The target is a stress-response A/B barrel domain-containing protein from Acidobacteriota.

Target sequence: MAVIMRLVQQFEHSKREEFIALEKQFAALEHRGILPRGERLIPISSRDPGNTLIWQASFKDLCAAQAALKLFETNPEHTELAHKQKHFFKDAWIEFYEVLEC

Starting nanobody binder, numbered sequentially along the chain: QVQLQESGGGLVQAGGSLRLSCAASGFLFMASRMGWYRQAPGKEREFVAAINFVGLTKYADSVKGRFTISRDNAKNTVYLQMNSLKPEDTAVYYCAAAVSSSTGSFDYWGQGTQVTVSS

Co-folded model of the target and the binder:
Amino acid sequence: MAVIMRLVQQFEHSKREEFIALEKQFAALEHRGILPRGERLIPISSRDPGNTLIWQASFKDLCAAQAALKLFETNPEHTELAHKQKHFFKDAWIEFYEVLEC
Amino acid sequence: QVQLQESGGGLVQAGGSLRLSCAASGFLFMASRMGWYRQAPGKEREFVAAINFVGLTKYADSVKGRFTISRDNAKNTVYLQMNSLKPEDTAVYYCAAAVSSSTGSFDYWGQGTQVTVSS
């Protein structure tokens, strides 16, 4: 019942450096324990184009992942960074996966 | 089950304004892409506007500068503010949701709300 949440983020090609600089500030909030910690993934071989950055995290269940989304919307430090980063998106979406236990 | 319920339609004079609302339930609204489409009598349904989970918006050329899509995740509601309305904006307006992610296909549709713009 563990859930993977993936934020798939496509940035404007010309804004790569600005986008990554903001991601480092989001990571600082995560390291301070303000936001859930996640991994940041850049495509090497994938269907995603090279202007993609994926933030991915594992959660105990879907309720915990939903709580993280609400925290992203309500936490003022996150909201301030997200507002700045919005200008650099080409597109973005969220994916949820259930971990199949074998 | 997914439910989309539009409201706020009606009769308005040309140059007027209306605000449409779409109340959503049965899916994770804040993670979804939401959109508005419209269909005039005898025409195919056409794209009006969309908004994704980070608030990035897209508009049909015919409505740019006059219509604004927005969302309120606390209320599970998406809005369409329609300003400077013209008779050619007369249509049934449909709320749409893309729940299964990926780029561009809307999976669920509301029943629609009528907007009539008189000369």

All structures and binding effects here are computed predictions, not experimental measurements.

## Arginine at 101

Does Ser101Arg send binding up, down or nowhere? The prediction is flat, so the starting design remains the running best.

The binder's Ser101, in CDR3, only grazes the target. Arginine reaches the target's Val8 and Trp93 and forms salt bridges with Asp48 and Glu95. However, it also nears the target's positive Arg6, and the binder's Ala31 loses contact with target Ile94, which may cancel the gains.

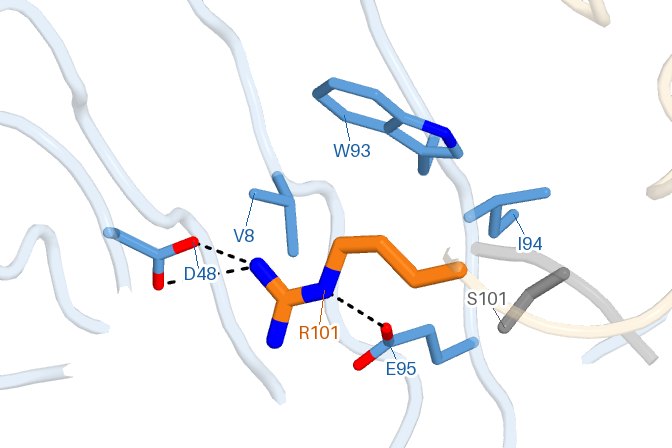
Ser101Arg, with the old side chain gray, the new one orange and target residues, including Asp48, Trp93 and Glu95, blue. Only one of the repeated predictions is pictured each time, with dashes for its possible hydrogen bonds; the text goes by what most predictions agree on, which may be fewer bonds.

## Tyrosine at 53

Is Phe53Tyr worth making? Probably, yes. A gain in binding is predicted, and this variant becomes the running best.

Either ring at this CDR2 position rests against the target's strand residues Leu7, Ala92, Trp93 and Ile94. Tyrosine keeps that aromatic fit and adds a hydroxyl, but the unchanged contacts don't explain the gain.

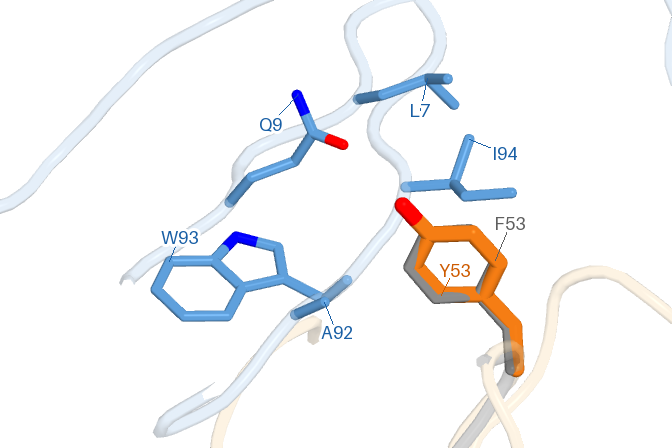
Phe53Tyr beside the target's Leu7, Gln9, Ala92, Trp93 and Ile94.

## Alanine at 32, aspartate at 55

Is Ser32Ala/Gly55Asp harmful or helpful to the complex? Neither: it is predicted to be roughly neutral, and the swaps are not kept.

The binder's position 32, in CDR1, has no stable target contact before or after. In CDR2, Gly55 skims the target's Lys86, while Asp55 makes a backbone hydrogen bond to it, apparently to little net effect.

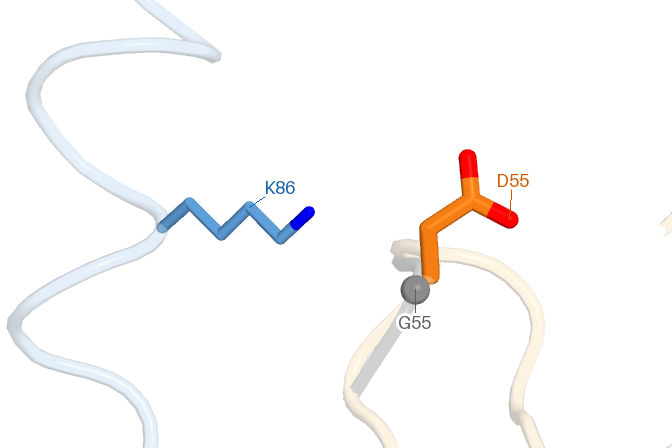
Gly55Asp next to the target's Lys86.

## Proline at 102

Which binds more tightly, the Ser102Pro variant or the running best? They are predicted to be about equivalent, so the running best stands.

Serine and proline both lie against the target's Trp93. Proline might stiffen CDR3, but the binder's Arg33 also loses its salt bridge to target Asp91, perhaps offsetting any benefit.

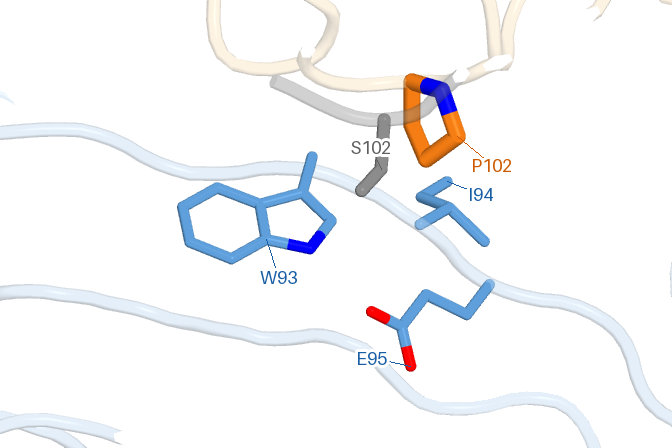
Ser102Pro with the target's Trp93, Ile94 and Glu95.

## Glycine at 28

Would Leu28Gly help or hurt the interaction? It is predicted to hurt, so leucine stays.

In the binder's CDR1, Leu28 leans on the target's Gln66 and Phe96. Glycine leaves just a faint contact with Gln66. Losing the nonpolar side chain against the phenylalanine ring is the likely cost.

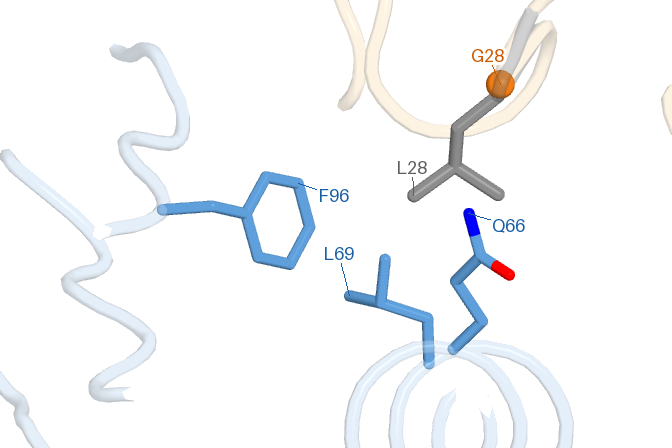
Leu28Gly near the target's Gln66, Leu69 and Phe96.

## Serine at 30, phenylalanine at 53

Up, down or flat: where does Met30Ser/Tyr53Phe take binding? Far down, by prediction, and neither swap is kept.

The binder's Met30 lies along the target's helix at Leu69 and Glu73, which the short serine hardly reaches. Phe53 keeps the ring's contacts but undoes the earlier gain. The size of the drop suggests that losing methionine adds a penalty of its own.

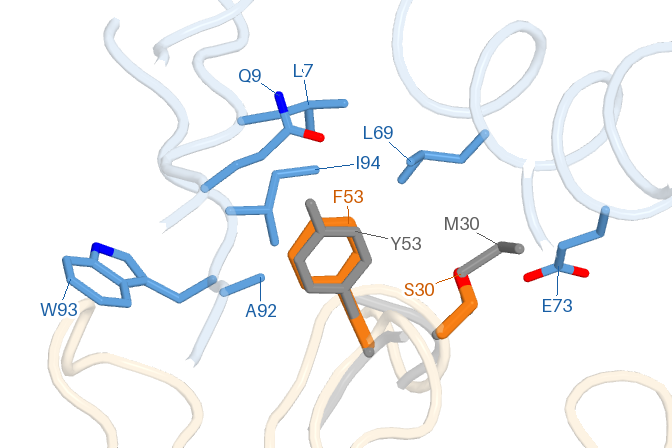
Met30Ser/Tyr53Phe with target residues including Leu69, Glu73, Trp93 and Ile94.

## Arginine at 55, proline at 102

Is Gly55Arg/Ser102Pro worth a try? Probably, yes. Binding is predicted to improve, and both swaps enter the running best.

The binder's Arg55 trades glycine's glancing contact with target Lys86 for a salt bridge to target Glu73. Pro102 stays against the target's Trp93, and the bridge from binder Arg33 to target Asp91 again disappears. Since Ser102Pro alone was neutral, the new charge pair probably supplies the gain, though it may depend on the proline.

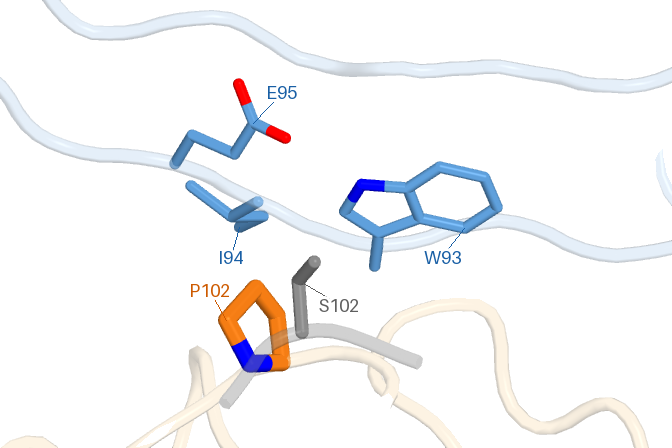
The Ser102Pro swap beside the target's Trp93, Ile94 and Glu95.

## Serine at 52, glycine at 53

Is Asn52Ser/Tyr53Gly helpful or harmful? Very harmful to predicted binding, so the variant is dropped.

Ser52 preserves asparagine's hydrogen bond to the backbone of target Ala92. Gly53, however, gives up the ring's contacts with the target's Leu7, Ala92 and Trp93 and scarcely meets Ile94. The binder shifts, rearranging contacts in CDR1 and CDR2. The missing ring is a plausible cause, but the swaps are not tested separately.

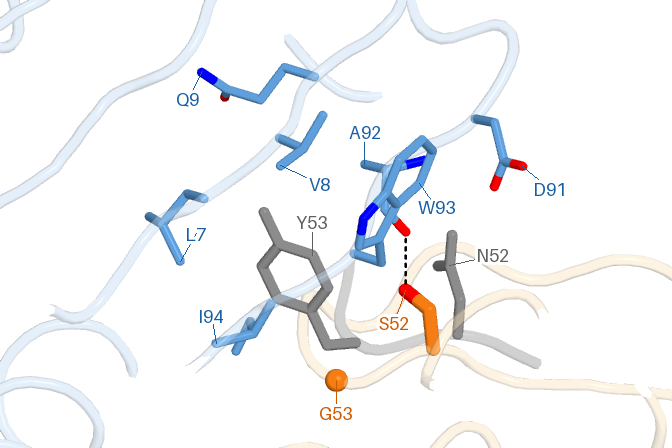
Asn52Ser/Tyr53Gly with target residues including Leu7, Ala92, Trp93 and Ile94.

## Glutamates at 53 and 56

Which holds the target more tightly, Tyr53Glu/Leu56Glu or the running best? The running best, by a wide predicted margin, and it stays.

The variant cannot be placed reliably on the target, so its contacts are unknown. Beforehand, the binder's Tyr53 covers a largely nonpolar patch and Leu56 brushes the target's Phe89, Lys90 and Asp91. Burying a negative charge and bringing another toward Asp91 could both be costly.

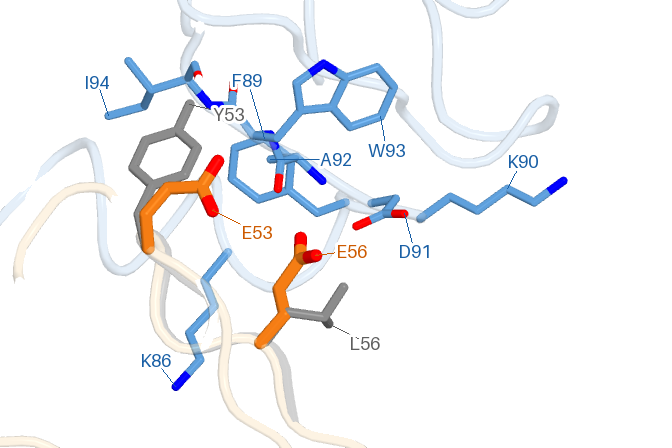
Tyr53Glu/Leu56Glu laid onto the earlier design's pose, near the target's Phe89, Lys90, Asp91 and Trp93.

## Isoleucine at 54

Would Val54Ile help or hurt? Neither, really, according to the prediction, and valine stays.

Both branched side chains sit against the target's Phe89 and Ala92. The binder's Leu56 picks up contacts with target Lys86 and Asp91, with no evident benefit. The site seems to tolerate an extra carbon without rewarding it.

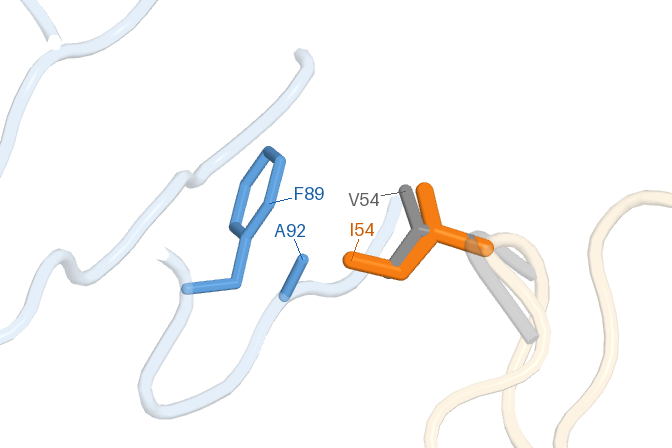
Val54Ile against the target's Phe89 and Ala92.

## Revisiting 30 and 53

With Arg55 and Pro102 now in the binder, does Met30Ser/Tyr53Phe move binding up, down or not at all? Sharply down in the prediction, and the pair is again discarded.

Here the binder's Met30 contacts the target's Leu69 and Lys70, whereas serine just grazes Leu69. Phe53 keeps the same partners as tyrosine. The new salt bridge apparently cannot make up for this pair of swaps.

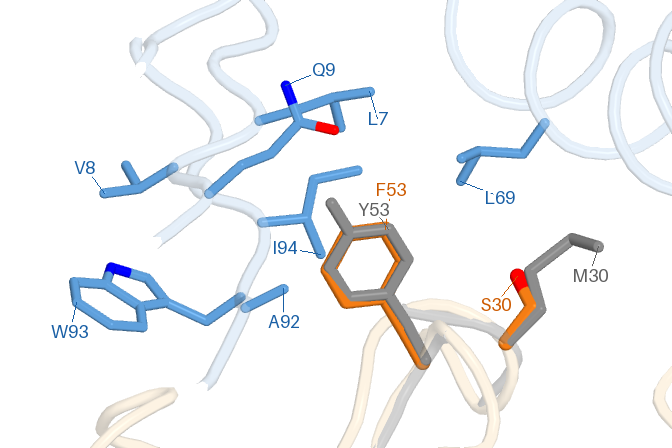
Met30Ser/Tyr53Phe with target residues including Leu7, Leu69, Trp93 and Ile94.

## Valine at 52, tryptophan at 53

Would Asn52Val/Tyr53Trp be worth it? Probably not. Binding is predicted to fall steeply, so neither swap is kept.

Valine's side chain cannot replace asparagine's hydrogen bond to the backbone of target Ala92. Trp53 meets the same target residues as tyrosine, with a bulkier ring. Elsewhere, the binder's Arg33 regains its bridge to target Asp91 and its Leu56 settles on target Phe89, while framework Asn73 loses its snug fit against target Glu73. The lost hydrogen bond, the added bulk or both could be responsible.

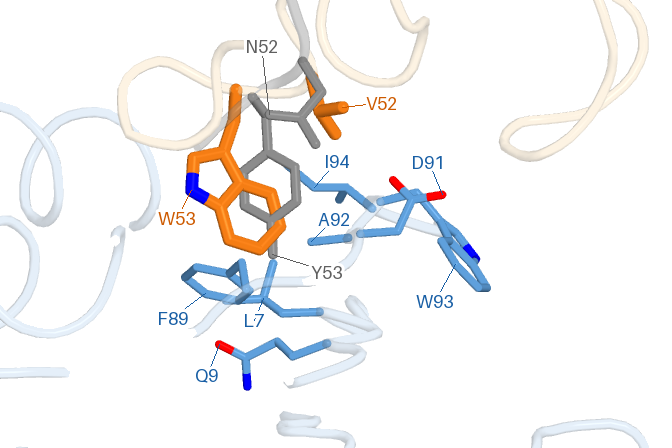
Asn52Val/Tyr53Trp with target residues including Asp91, Ala92, Trp93 and Ile94.

## Valine at 31

Is Ala31Val harmful or helpful to the complex? Harmful, as modelled, so alanine stays.

Both residues at this CDR1 position touch the target's Ile94 and Phe96, but with valine the binder's Tyr53 loses contact with target Leu7. The larger, branched side chain may crowd a tight spot and nudge the ring out of place.

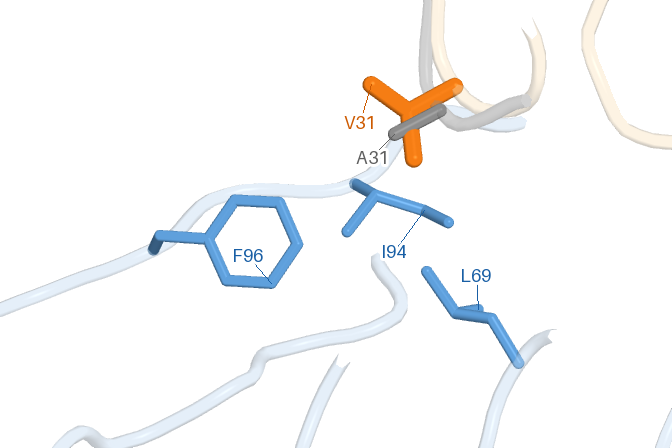
Ala31Val beside the target's Leu69, Ile94 and Phe96.

## Aspartate at 52

Which binds more tightly, Asn52Asp or the running best? The running best is predicted to, and it is retained.

Aspartate has nearly asparagine's shape but lacks its hydrogen-bond-donating amide. The bond to the backbone of target Ala92 disappears, and a negative charge lands near the target's Asp91. Both effects probably contribute.

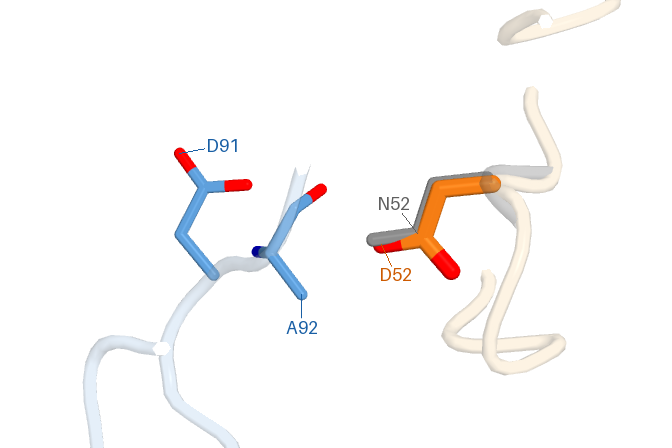
Asn52Asp next to the target's Asp91 and Ala92.

## Isoleucine at 30, tryptophan at 56

Would Met30Ile/Leu56Trp help or hurt? It is expected to hurt a great deal, and the variant is dropped.

The binder's Ile30 keeps methionine's contact with target Leu69 but loses Lys70. Where leucine made only light contact, Trp56 presses against the target's Phe89 and Lys90 and hydrogen-bonds to the Phe89 backbone. The bridge from binder Arg33 to target Asp91 also returns. These contacts don't readily explain so large a fall, and neither swap can be singled out.

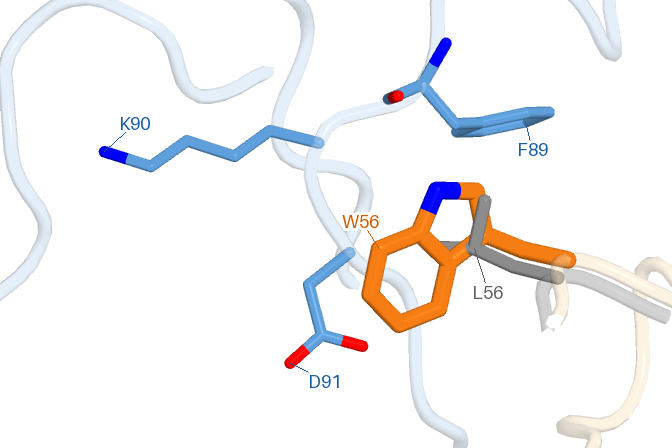
The Leu56Trp swap with the target's Phe89, Lys90 and Asp91.

## Glycine at 100

Up, down or flat for Ser100Gly? Predicted binding goes up, making this the running best.

The binder's Ser100 has no stable target contact, and glycine only skims the target's Trp93, Ile94 and Glu95. Further along CDR3, Thr103 gives up its contact with target Trp93 and forms backbone and side-chain hydrogen bonds with target Asp91. Glycine's flexibility may let the loop settle into this arrangement.

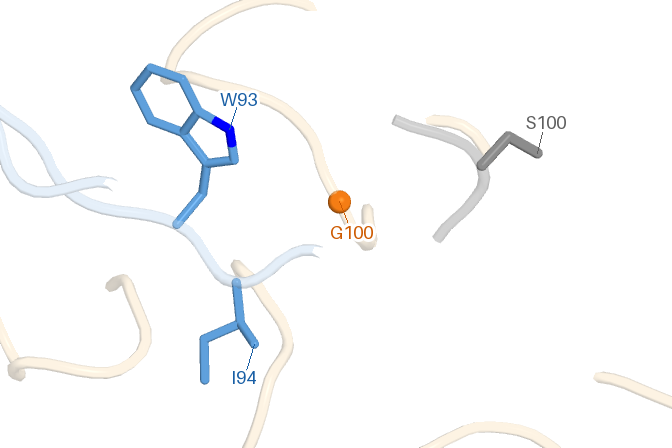
Ser100Gly near the target's Trp93 and Ile94, with the old binder laid onto the new pose.

## Tyrosine at 54

Is Val54Tyr worth making? Probably not. A large loss of binding is predicted, so valine stays.

Tyr54 keeps valine's contacts with the target's Phe89 and Ala92 and adds Trp93. Meanwhile the binder's Tyr53 loses the target's Leu7, Ala92 and Trp93 and meets Leu69 instead. The new ring seems to push its neighbour off the strands.

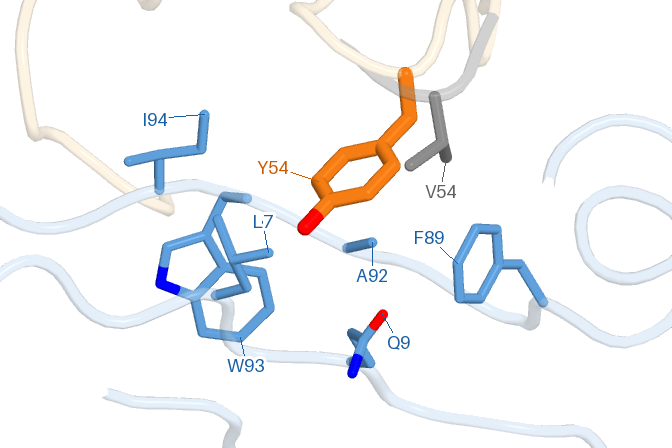
Val54Tyr with target residues including Leu7, Phe89, Ala92 and Trp93.

## Revisiting isoleucine at 54

With Gly100 in the binder, is Val54Ile helpful or harmful? Neither: the prediction is roughly neutral, and the running best stands.

Isoleucine again meets the target's Phe89 and Ala92, just as valine does, suggesting that valine already fills the useful space.

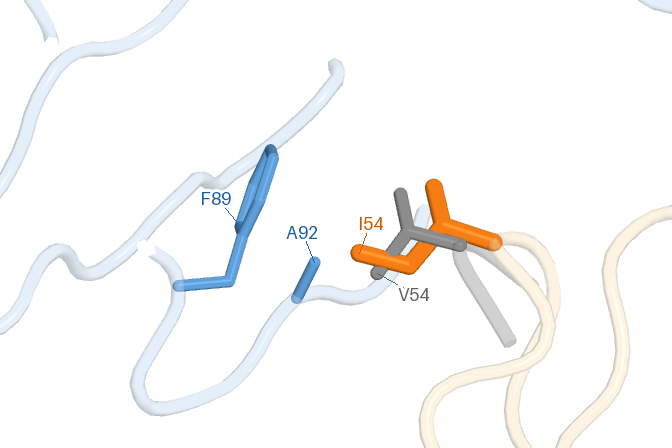
Val54Ile beside the target's Phe89 and Ala92.

## What the predictions favor

The best design overall carries Phe53Tyr/Gly55Arg/Ser100Gly/Ser102Pro. It is predicted to bind far better than the start, with a confidently modelled interface.

Final sequence: QVQLQESGGGLVQAGGSLRLSCAASGFLFMASRMGWYRQAPGKEREFVAAINYVRLTKYADSVKGRFTISRDNAKNTVYLQMNSLKPEDTAVYYCAAAVGSPTGSFDYWGQGTQVTVSS

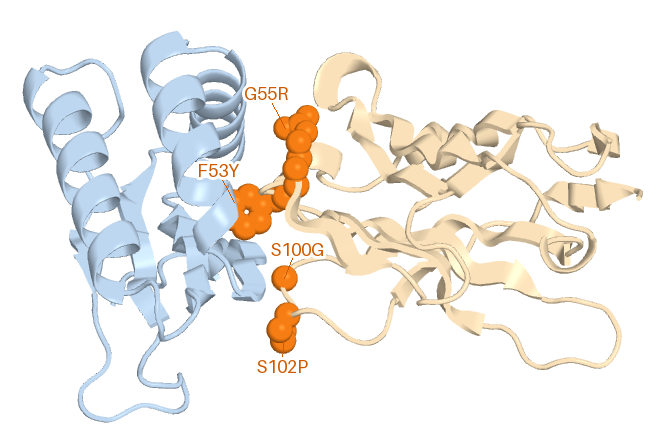
The whole final complex, with the target pale blue, the binder pale orange and the side chains that differ from the start as orange spheres.

The predictions favor a binder whose CDR2 fits closely against the target's strands. At binder position 53, that means a ring over the target's Leu7, Ala92, Trp93 and Ile94, with tyrosine preferred to phenylalanine. On either side, the binder does best with a neutral asparagine at 52, bonded to the target's backbone, and a compact valine or isoleucine at 54.

In CDR1, the favored residues are leucine at 28 against target Phe96, a small alanine at 31 and probably a long methionine at 30 along the target's helix, though that position only changes alongside others. Polar contacts appear to add to this core: binder Arg55, introduced with Pro102, pairs with target Glu73, and binder Gly100 may help Thr103 reach target Asp91.

The predictions argue against stripping the binder's side chain at 28, enlarging 31, putting an acid at 52 or placing tyrosine at 54. Every paired swap that replaces the binder's Met30 or Tyr53 also fares much worse. Extra contacts alone are a poor guide, especially when they come at the expense of the ring at 53.